The target was KapB, a kinase-associated protein from Bacilli, and the binder was a nanobody.

Target sequence, possibly a single domain: MAEFEKGALVKAHYKTGIYVGEVVEDRNRFYLVKILAVDKHPMQGDLHNPGQTEDVFFHQRKALSFNEKANVQKEAVHPFEEDTVPDYEASLKQAVEKLKTKLTRRETEFNQNAKQQLEDLESQYFKS

Starting nanobody: EVQLQESGGGLVQAGGSLRLSCAASGSNFELYDFGWYRQAPGKQREVVAVIEEDGRTNYVDSVKGRFTISRDNAKNTVYLQMNSLKPEDTAVYYCNVILDYPGGTSEWGKGTLVTVSS

A model of the two together, with the target as the first chain:
């Protein structure tokens, strides 16, 4: 398991999303991570049984905002191995589009519900 | 590593109530998300309810309105209040931390048996 010092650029898995961020603080079992970009938008739905709609409460989950700080489990933090951090707004747009494409691939009840939640979030992120 | 111990199970008649407790050891309890799960004989373990570090909760449809998950950060304990119990709720109930990374596992406790008689 890698250890990271304050200021390190990392990839962090957080509540089904993946982010690029900066380690701000070591909190024993967690790092406090400042969010700089979105690599993968969070899934919509159950955290433990993605893709199931029977007996599952649909849960809308917003991506973390630019400069938002989150407590990320140390085991969910990995080296950021690219030279540059993506622009936050561009990364969020790309992450939303990638997830929409994935959810459109198959017309399951789960994917339809998840897509509707994501489209609602998209309107919140990118109000014109 | 978080160690978890479930308690509060028992035999109860349909329509009755039980409160399950999950005592957690280890640091940073207040930062973890937790779930209650159940496993009926011959079936896979399934999620029942989830509570996040900020108090947000989610439930499977089959228990919504009957079960309430809660946490007490001062006591390092997660609870599951189960009301209006049905025979199909019969299972061994487990609590566990939610791991947000690929390949991550946490050790399951022994669970606590809930038996609902008709």
């Amino acid at each position: 398991m890698a250890e990271f010092e304050k200021g390190a650029l990392v990839k962090a898995h957080y509540k089904t999303g993946i982010y690029v961020g900066e380690v701000v603080e070591d909190r024993n079992r967690f790092y406090l991570v400042k969010i700089l970009a979105v690599d993968k938008h969070p899934m919509q739905g159950d955290l433990h049984n993605p893709g199931q709609t029977e007996d599952v409460f649909f849960h809308q989950r917003k991506a973390l905002s630019f400069n938002e700080k989150a407590n990320v489990q140390k085991e969910a933090v990995h080296p950021f191995e690219e030279d540059t951090v993506p622009d936050y707004e561009a990364s969020l747009k790309q992450a939303v589009e990638k997830l929409k494409t994935k959810l459109t691939r198959r017309e399951t009840e789960f994917n339809q519900n998840a897509k509707q939640q994501l489209e609602d979030l998209e309107s919140q992120y990118f109000k014109s | 590593e978080v160690q978890l111990q479930e308690s509060g199970g028992g035999l109860v008649q349909a329509g009755g109530s039980l409160r399950l407790s999950c005592a957690a050891s280890g640091s940073n309890f207040e930062l973890y998300d937790f779930g209650w799960y159940r496993q009926a004989p011959g079936k896979q373990r399934e999620v029942v309810a989830v509570i996040e570090e900020d108090g947000r909760t989610n439930y499977v449809d089959s228990v919504k309105g009957r079960f309430t998950i809660s946490r007490d950060n001062a006591k390092n304990t997660v609870y599951l209040q189960m009301n209006s119990l049905k025979p199909e709720d019969t299972a061994v109930y487990y609590c566990n931390v939610i791991l947000d990374y690929p390949g991550g596992t946490s050790e399951w406790g022994k669970g606590t048996l809930v038996t609902v008689s008709s």

The site on KapB combined strand residues, including His13, Tyr14, Phe30 and Gln73, with loops bearing Lys15, Phe57, His59 and Arg61. Numbering runs sequentially along each chain, not by an antibody scheme. All structures and binding effects here came from computation, not experiment. Each variant carried swaps in the nanobody and was compared with the incumbent, the best design up to that point.

## Variant 1: positions 58 and 99

Asparagine 58 to arginine was paired with leucine 99 to lysine. In CDR2, Asn58 had rested on the target's Phe57 and hydrogen-bonded to His59; in CDR3, Leu99 had only grazed Gln73.

Predicted affinity increased, making this the incumbent. Arg58 lay against Phe57 and His59 despite the like charge of KapB's Arg61 nearby, while Lys99 remained peripheral. Arginine's long side chain may suit those rings, but contacts also shifted elsewhere, and neither swap can take sole credit.

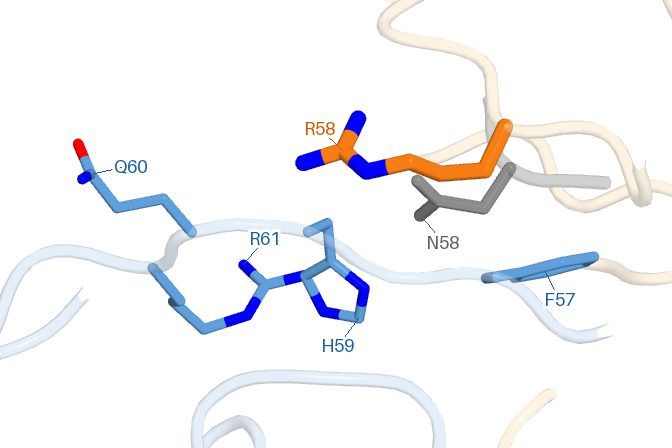
Asparagine 58 to arginine, old side chain in gray and new in orange, with target Phe57, His59 and Arg61 in blue. Dashes in these pictures mark polar contacts in a single prediction; some don't hold up in repeat predictions, and the text doesn't count them.

## Variant 2: positions 31 and 59

Leucine 31 to lysine came with tyrosine 59 to tryptophan. Leu31, in CDR1, had nestled against KapB's Phe30 and Asn71, whereas Tyr59 had just brushed Phe57.

Predicted affinity fell sharply, and no reliable binding position emerged. A charge beside Phe30 may have been costly, though the bulkier tryptophan could also have contributed.

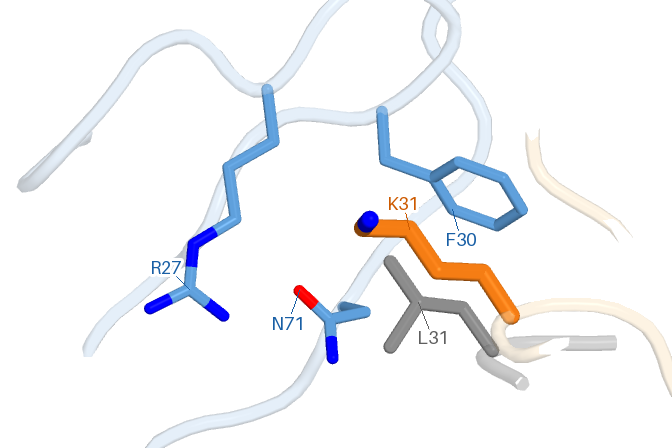
Leucine 31 to lysine, with target Arg27, Phe30 and Asn71.

## Variant 3: positions 27 and 101

The swaps were serine 27 to aspartate and tyrosine 101 to valine. Ser27 had skimmed the target's Asn28 and Arg29, and Tyr101 had spanned His13, Glu75 and Ala76.

A large decrease in predicted affinity followed, and the nanobody shifted. Asp27 hydrogen-bonded to KapB's Asn28, but Val101 no longer reached His13. The small valine probably covered this patch less well than a ring.

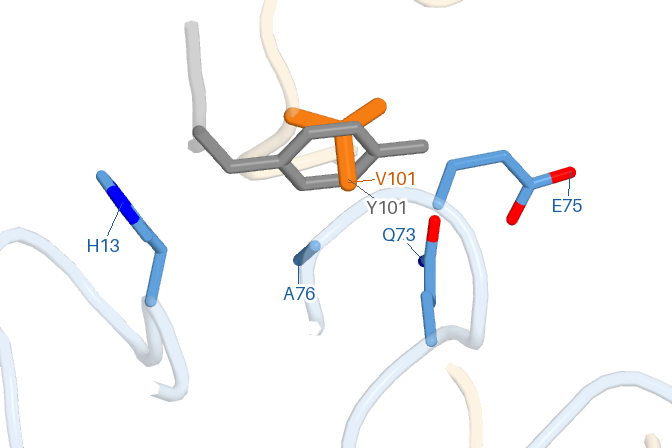
Tyrosine 101 to valine, with target His13, Glu75 and Ala76.

## Variant 4: positions 27 and 59

Serine 27 to lysine accompanied tyrosine 59 to methionine. Both old residues had been marginal, Ser27 beside KapB's Asn28 and Arg29, and Tyr59 beside Phe57.

Predicted affinity rose, and these swaps joined Arg58 and Lys99 in the new incumbent. Lys27 settled against the target's Asn28, while Met59 still hardly met Phe57. Lysine's reach may have helped, although the contacts explain little. In this design, Arg58 also formed a salt bridge with KapB's Asp46.

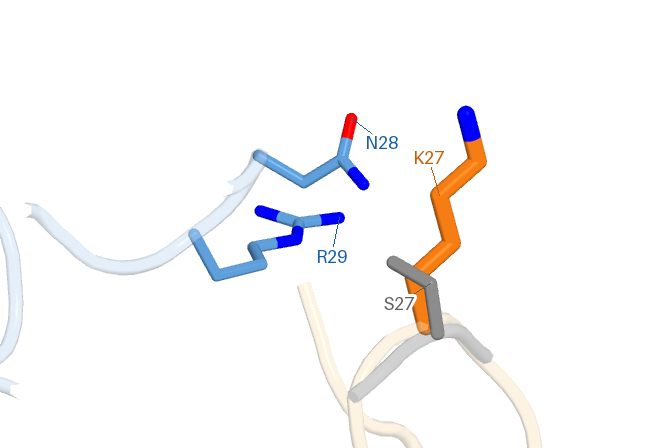
Serine 27 to lysine, with target Asn28 and Arg29.

## Variant 5: positions 32 and 102

Tyrosine 32 to tryptophan was combined with proline 102 to asparagine. Tyr32 had lain against the target's Phe30 and Gln73, and Pro102 against His13.

Predicted affinity dropped steeply, with no dependable placement. Tryptophan may have crowded its neighbors, or losing proline's rigidity may have loosened CDR3.

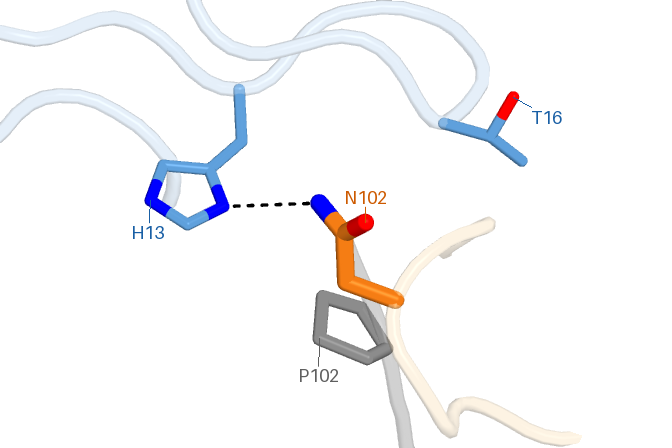
Proline 102 to asparagine, with target His13 and Thr16.

## Variant 6: positions 27 and 58

Lysine 27 to serine and arginine 58 to asparagine restored two starting residues. Lys27 had touched KapB's Asn28, and Arg58 had engaged Asp46, Phe57 and His59.

The result was much lower predicted affinity and a different binding position. Ser27 made no consistent contact, and Asn58 hydrogen-bonded to the target's His78 and Glu81. The longer side chains may have steadied the complex, though the starting design had occupied the site without them.

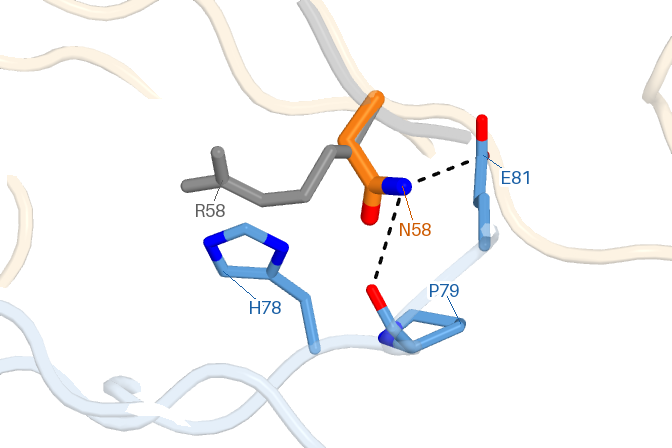
Arginine 58 to asparagine, with the old binder laid onto the new pose near target His78, Pro79 and Glu81.

## Variant 7: positions 27 and 32

Next came lysine 27 to arginine and tyrosine 32 to phenylalanine. Lys27 had leaned on the target's Asn28, and Tyr32 on Phe30 and Gln73.

Predicted affinity decreased greatly. Yet both new residues kept those partners, and Phe32 added KapB's Arg29. The contacts do not explain why such conservative swaps cost so much.

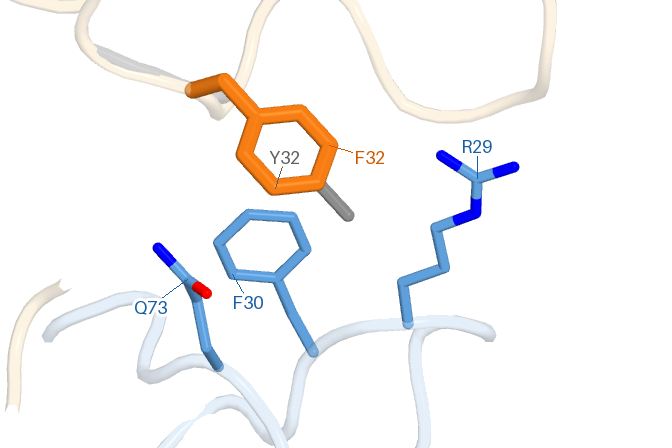
Tyrosine 32 to phenylalanine, with target Arg29, Phe30 and Gln73.

## Variant 8: positions 52 and 58

Glutamate 52 to tyrosine went with arginine 58 to tyrosine. In CDR2, Glu52 had formed salt bridges with KapB's Lys15 and Arg61, and Arg58 with Asp46.

The loss in predicted affinity was large. Tyr52 touched the target's Leu47 and hydrogen-bonded to His59 and Arg61, while Tyr58 stayed against Phe57 and His59. These neutral contacts probably could not replace the charge pairs. The nanobody's Ile98 also lost its backbone hydrogen bond to Gln73.

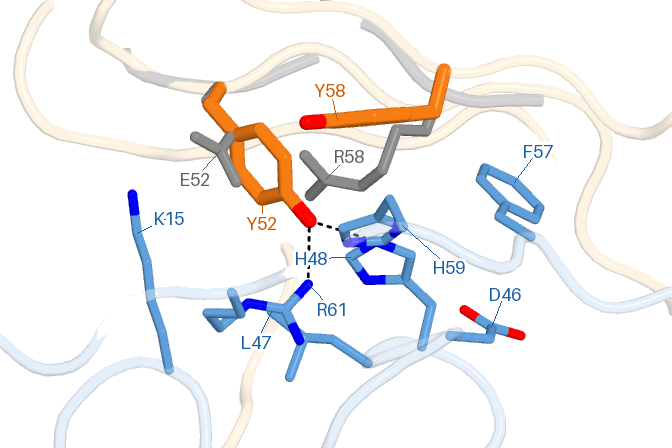
Arginine 58 to tyrosine and glutamate 52 to tyrosine, with target Lys15, Asp46, Phe57, His59 and Arg61.

## Variant 9: positions 31 and 33

Both swaps lay in CDR1: leucine 31 to valine and aspartate 33 to asparagine. Leu31 had contacted the target's Phe30 and Asn71, and Asp33 had formed a salt bridge with Lys15.

Predicted affinity plunged, leaving no trustworthy arrangement. Valine has less reach and asparagine lacks the charge, so either could have been responsible.

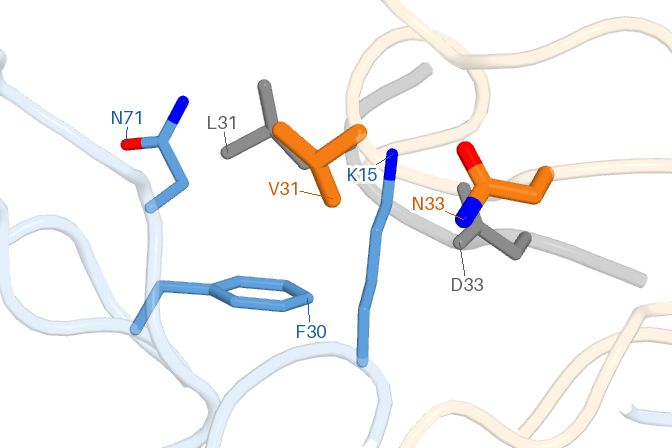
Leucine 31 to valine and aspartate 33 to asparagine, with target Lys15, Phe30 and Asn71.

## Variant 10: positions 31 and 58

Leucine 31 to tyrosine was tried with arginine 58 to asparagine. Leu31 had sat on KapB's Phe30 and Asn71, and Arg58 on Phe57 and His59, with its charge paired to Asp46.

Predicted affinity decreased. Tyr31 retained leucine's partners and added the target's Arg27, but Asn58 kept only Phe57, and the nanobody's Tyr32 lost Gln73. Those losses likely outweighed the added contact.

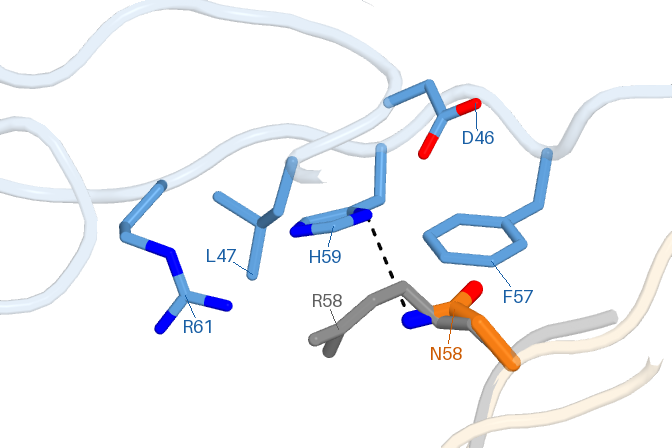
Arginine 58 to asparagine, with target Asp46, Phe57, His59 and Arg61.

## Variant 11: positions 52 and 58

Glutamate 52 to alanine joined arginine 58 to leucine. Glu52 had paired with the target's Lys15 and Arg61, and Arg58 with Asp46.

Here predicted affinity went down. Ala52 scarcely reached Lys15, while Leu58 pressed against Asp46 and Phe57. Nonpolar contact seemed a poor substitute for salt bridges, and the framework's Val47 and Val60 also lost touch with KapB's Phe57.

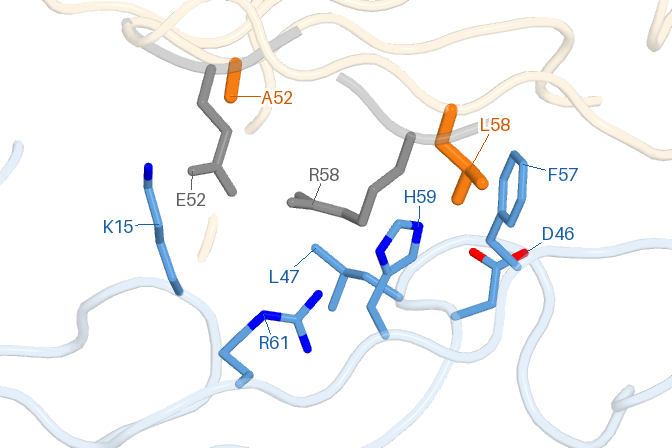
Arginine 58 to leucine and glutamate 52 to alanine, with target Lys15, Asp46, Phe57 and Arg61.

## Variant 12: positions 33 and 52

This variant combined aspartate 33 to asparagine with glutamate 52 to threonine. Both acids had paired with KapB's Lys15, and Glu52 also with Arg61.

Predicted affinity declined heavily, and no convincing complex formed. Removing two negative charges probably left this basic patch poorly matched.

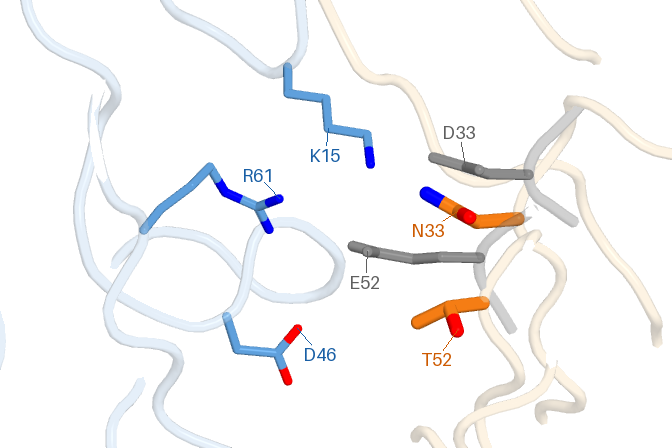
Glutamate 52 to threonine and aspartate 33 to asparagine, with target Lys15, Asp46 and Arg61.

## Variant 13: positions 52 and 100

Glutamate 52 to lysine came alongside aspartate 100 to serine. Glu52 had bridged the target's Lys15 and Arg61, and Asp100 had rested on Tyr14.

Predicted affinity was far lower, and the nanobody's placement was uncertain. Lys52 would plausibly repel glutamate's former partners, though the serine's share is unknown.

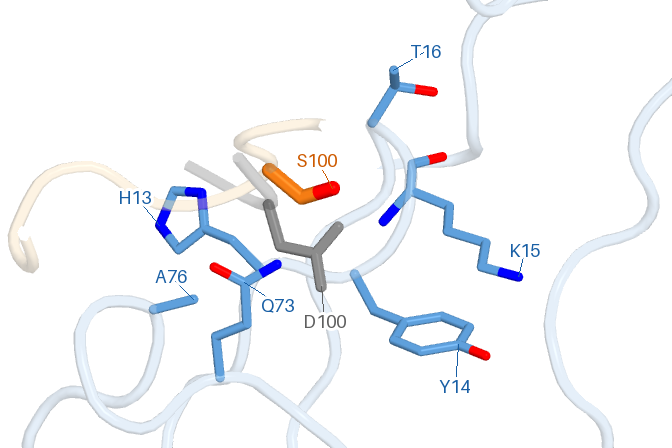
Aspartate 100 to serine, with the variant laid onto the earlier design's pose near target Tyr14 and Lys15.

## Variant 14: positions 28 and 58

Asparagine 28 to valine was paired with arginine 58 to asparagine. The nanobody's Asn28 had touched KapB's Phe30 and hydrogen-bonded to Arg29's backbone; Arg58 had met Asp46, Phe57 and His59.

Predicted affinity fell a long way, and the nanobody docked differently, with Val28 on the target's Pro50 and Asn58 at His78. Valine's side chain cannot hydrogen-bond, which may have released CDR1 just as CDR2 lost a salt bridge.

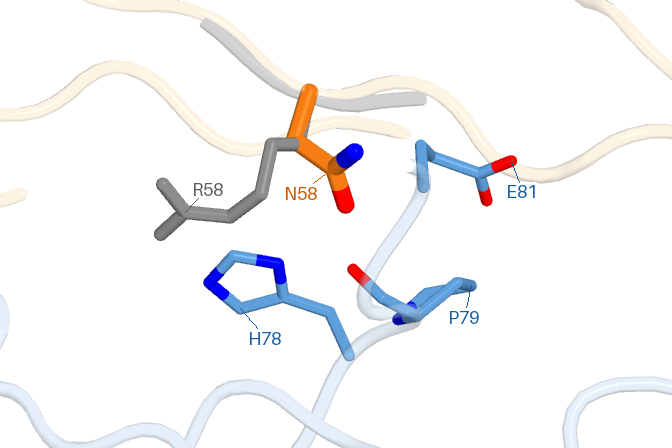
Arginine 58 to asparagine, with the old binder laid onto the new pose beside target His78, Pro79 and Glu81.

## Variant 15: positions 31 and 101

The swaps were leucine 31 to tryptophan and tyrosine 101 to aspartate. Leu31 had fitted against KapB's Phe30 and Asn71, and Tyr101 against His13, Glu75 and Ala76.

A steep decrease in predicted affinity came with no credible binding position. Tryptophan may have been too large, and aspartate would put like charge near the target's Glu75.

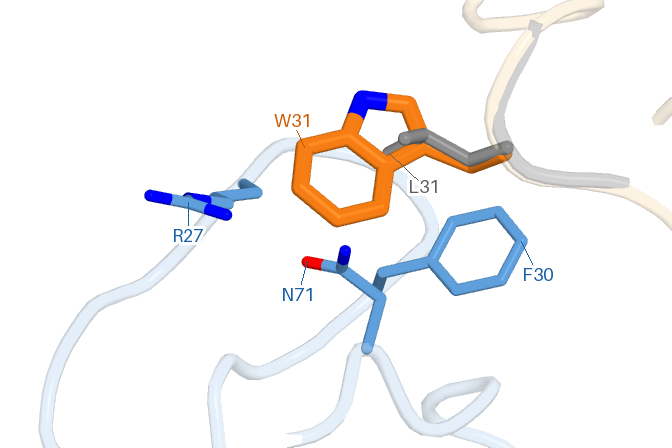
Leucine 31 to tryptophan, with the variant laid onto the earlier design's pose near target Arg27, Phe30 and Asn71.

## What KapB wants from a binder

The best design was variant 4, carrying Lys27, Arg58, Met59 and Lys99. Its predicted affinity exceeded the starting design's, with moderate confidence in the modelled interface.

Final nanobody: EVQLQESGGGLVQAGGSLRLSCAASGKNFELYDFGWYRQAPGKQREVVAVIEEDGRTRMVDSVKGRFTISRDNAKNTVYLQMNSLKPEDTAVYYCNVIKDYPGGTSEWGKGTLVTVSS

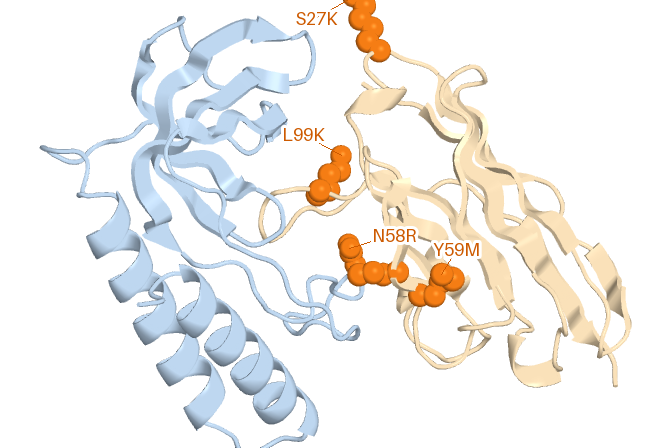
The final complex, with the target pale blue, the binder pale orange and side chains that differ from the start as orange spheres.

Because swaps always came in pairs, each preference is an inference. The predictions favored acidic binder residues at 33 and 52 facing KapB's Lys15, with Glu52 also reaching Arg61 and the untested Glu53 adding a salt bridge to Lys15. They favored arginine at 58, long enough to lie along the target's Phe57 and His59 while pairing with Asp46.

Around KapB's Phe30, they favored a hydrogen-bonding asparagine at 28, a medium-sized nonpolar leucine at 31 and tyrosine at 32, with lysine at the edge at 27. In CDR3, they favored Tyr101's broad ring and a rigid Pro102 against the target's His13. Met59 and Lys99 had little direct role at the interface.

The predictions argued against neutralizing or reversing the acids, resizing or charging Leu31, shrinking Tyr101, and trading salt bridges for neutral contacts.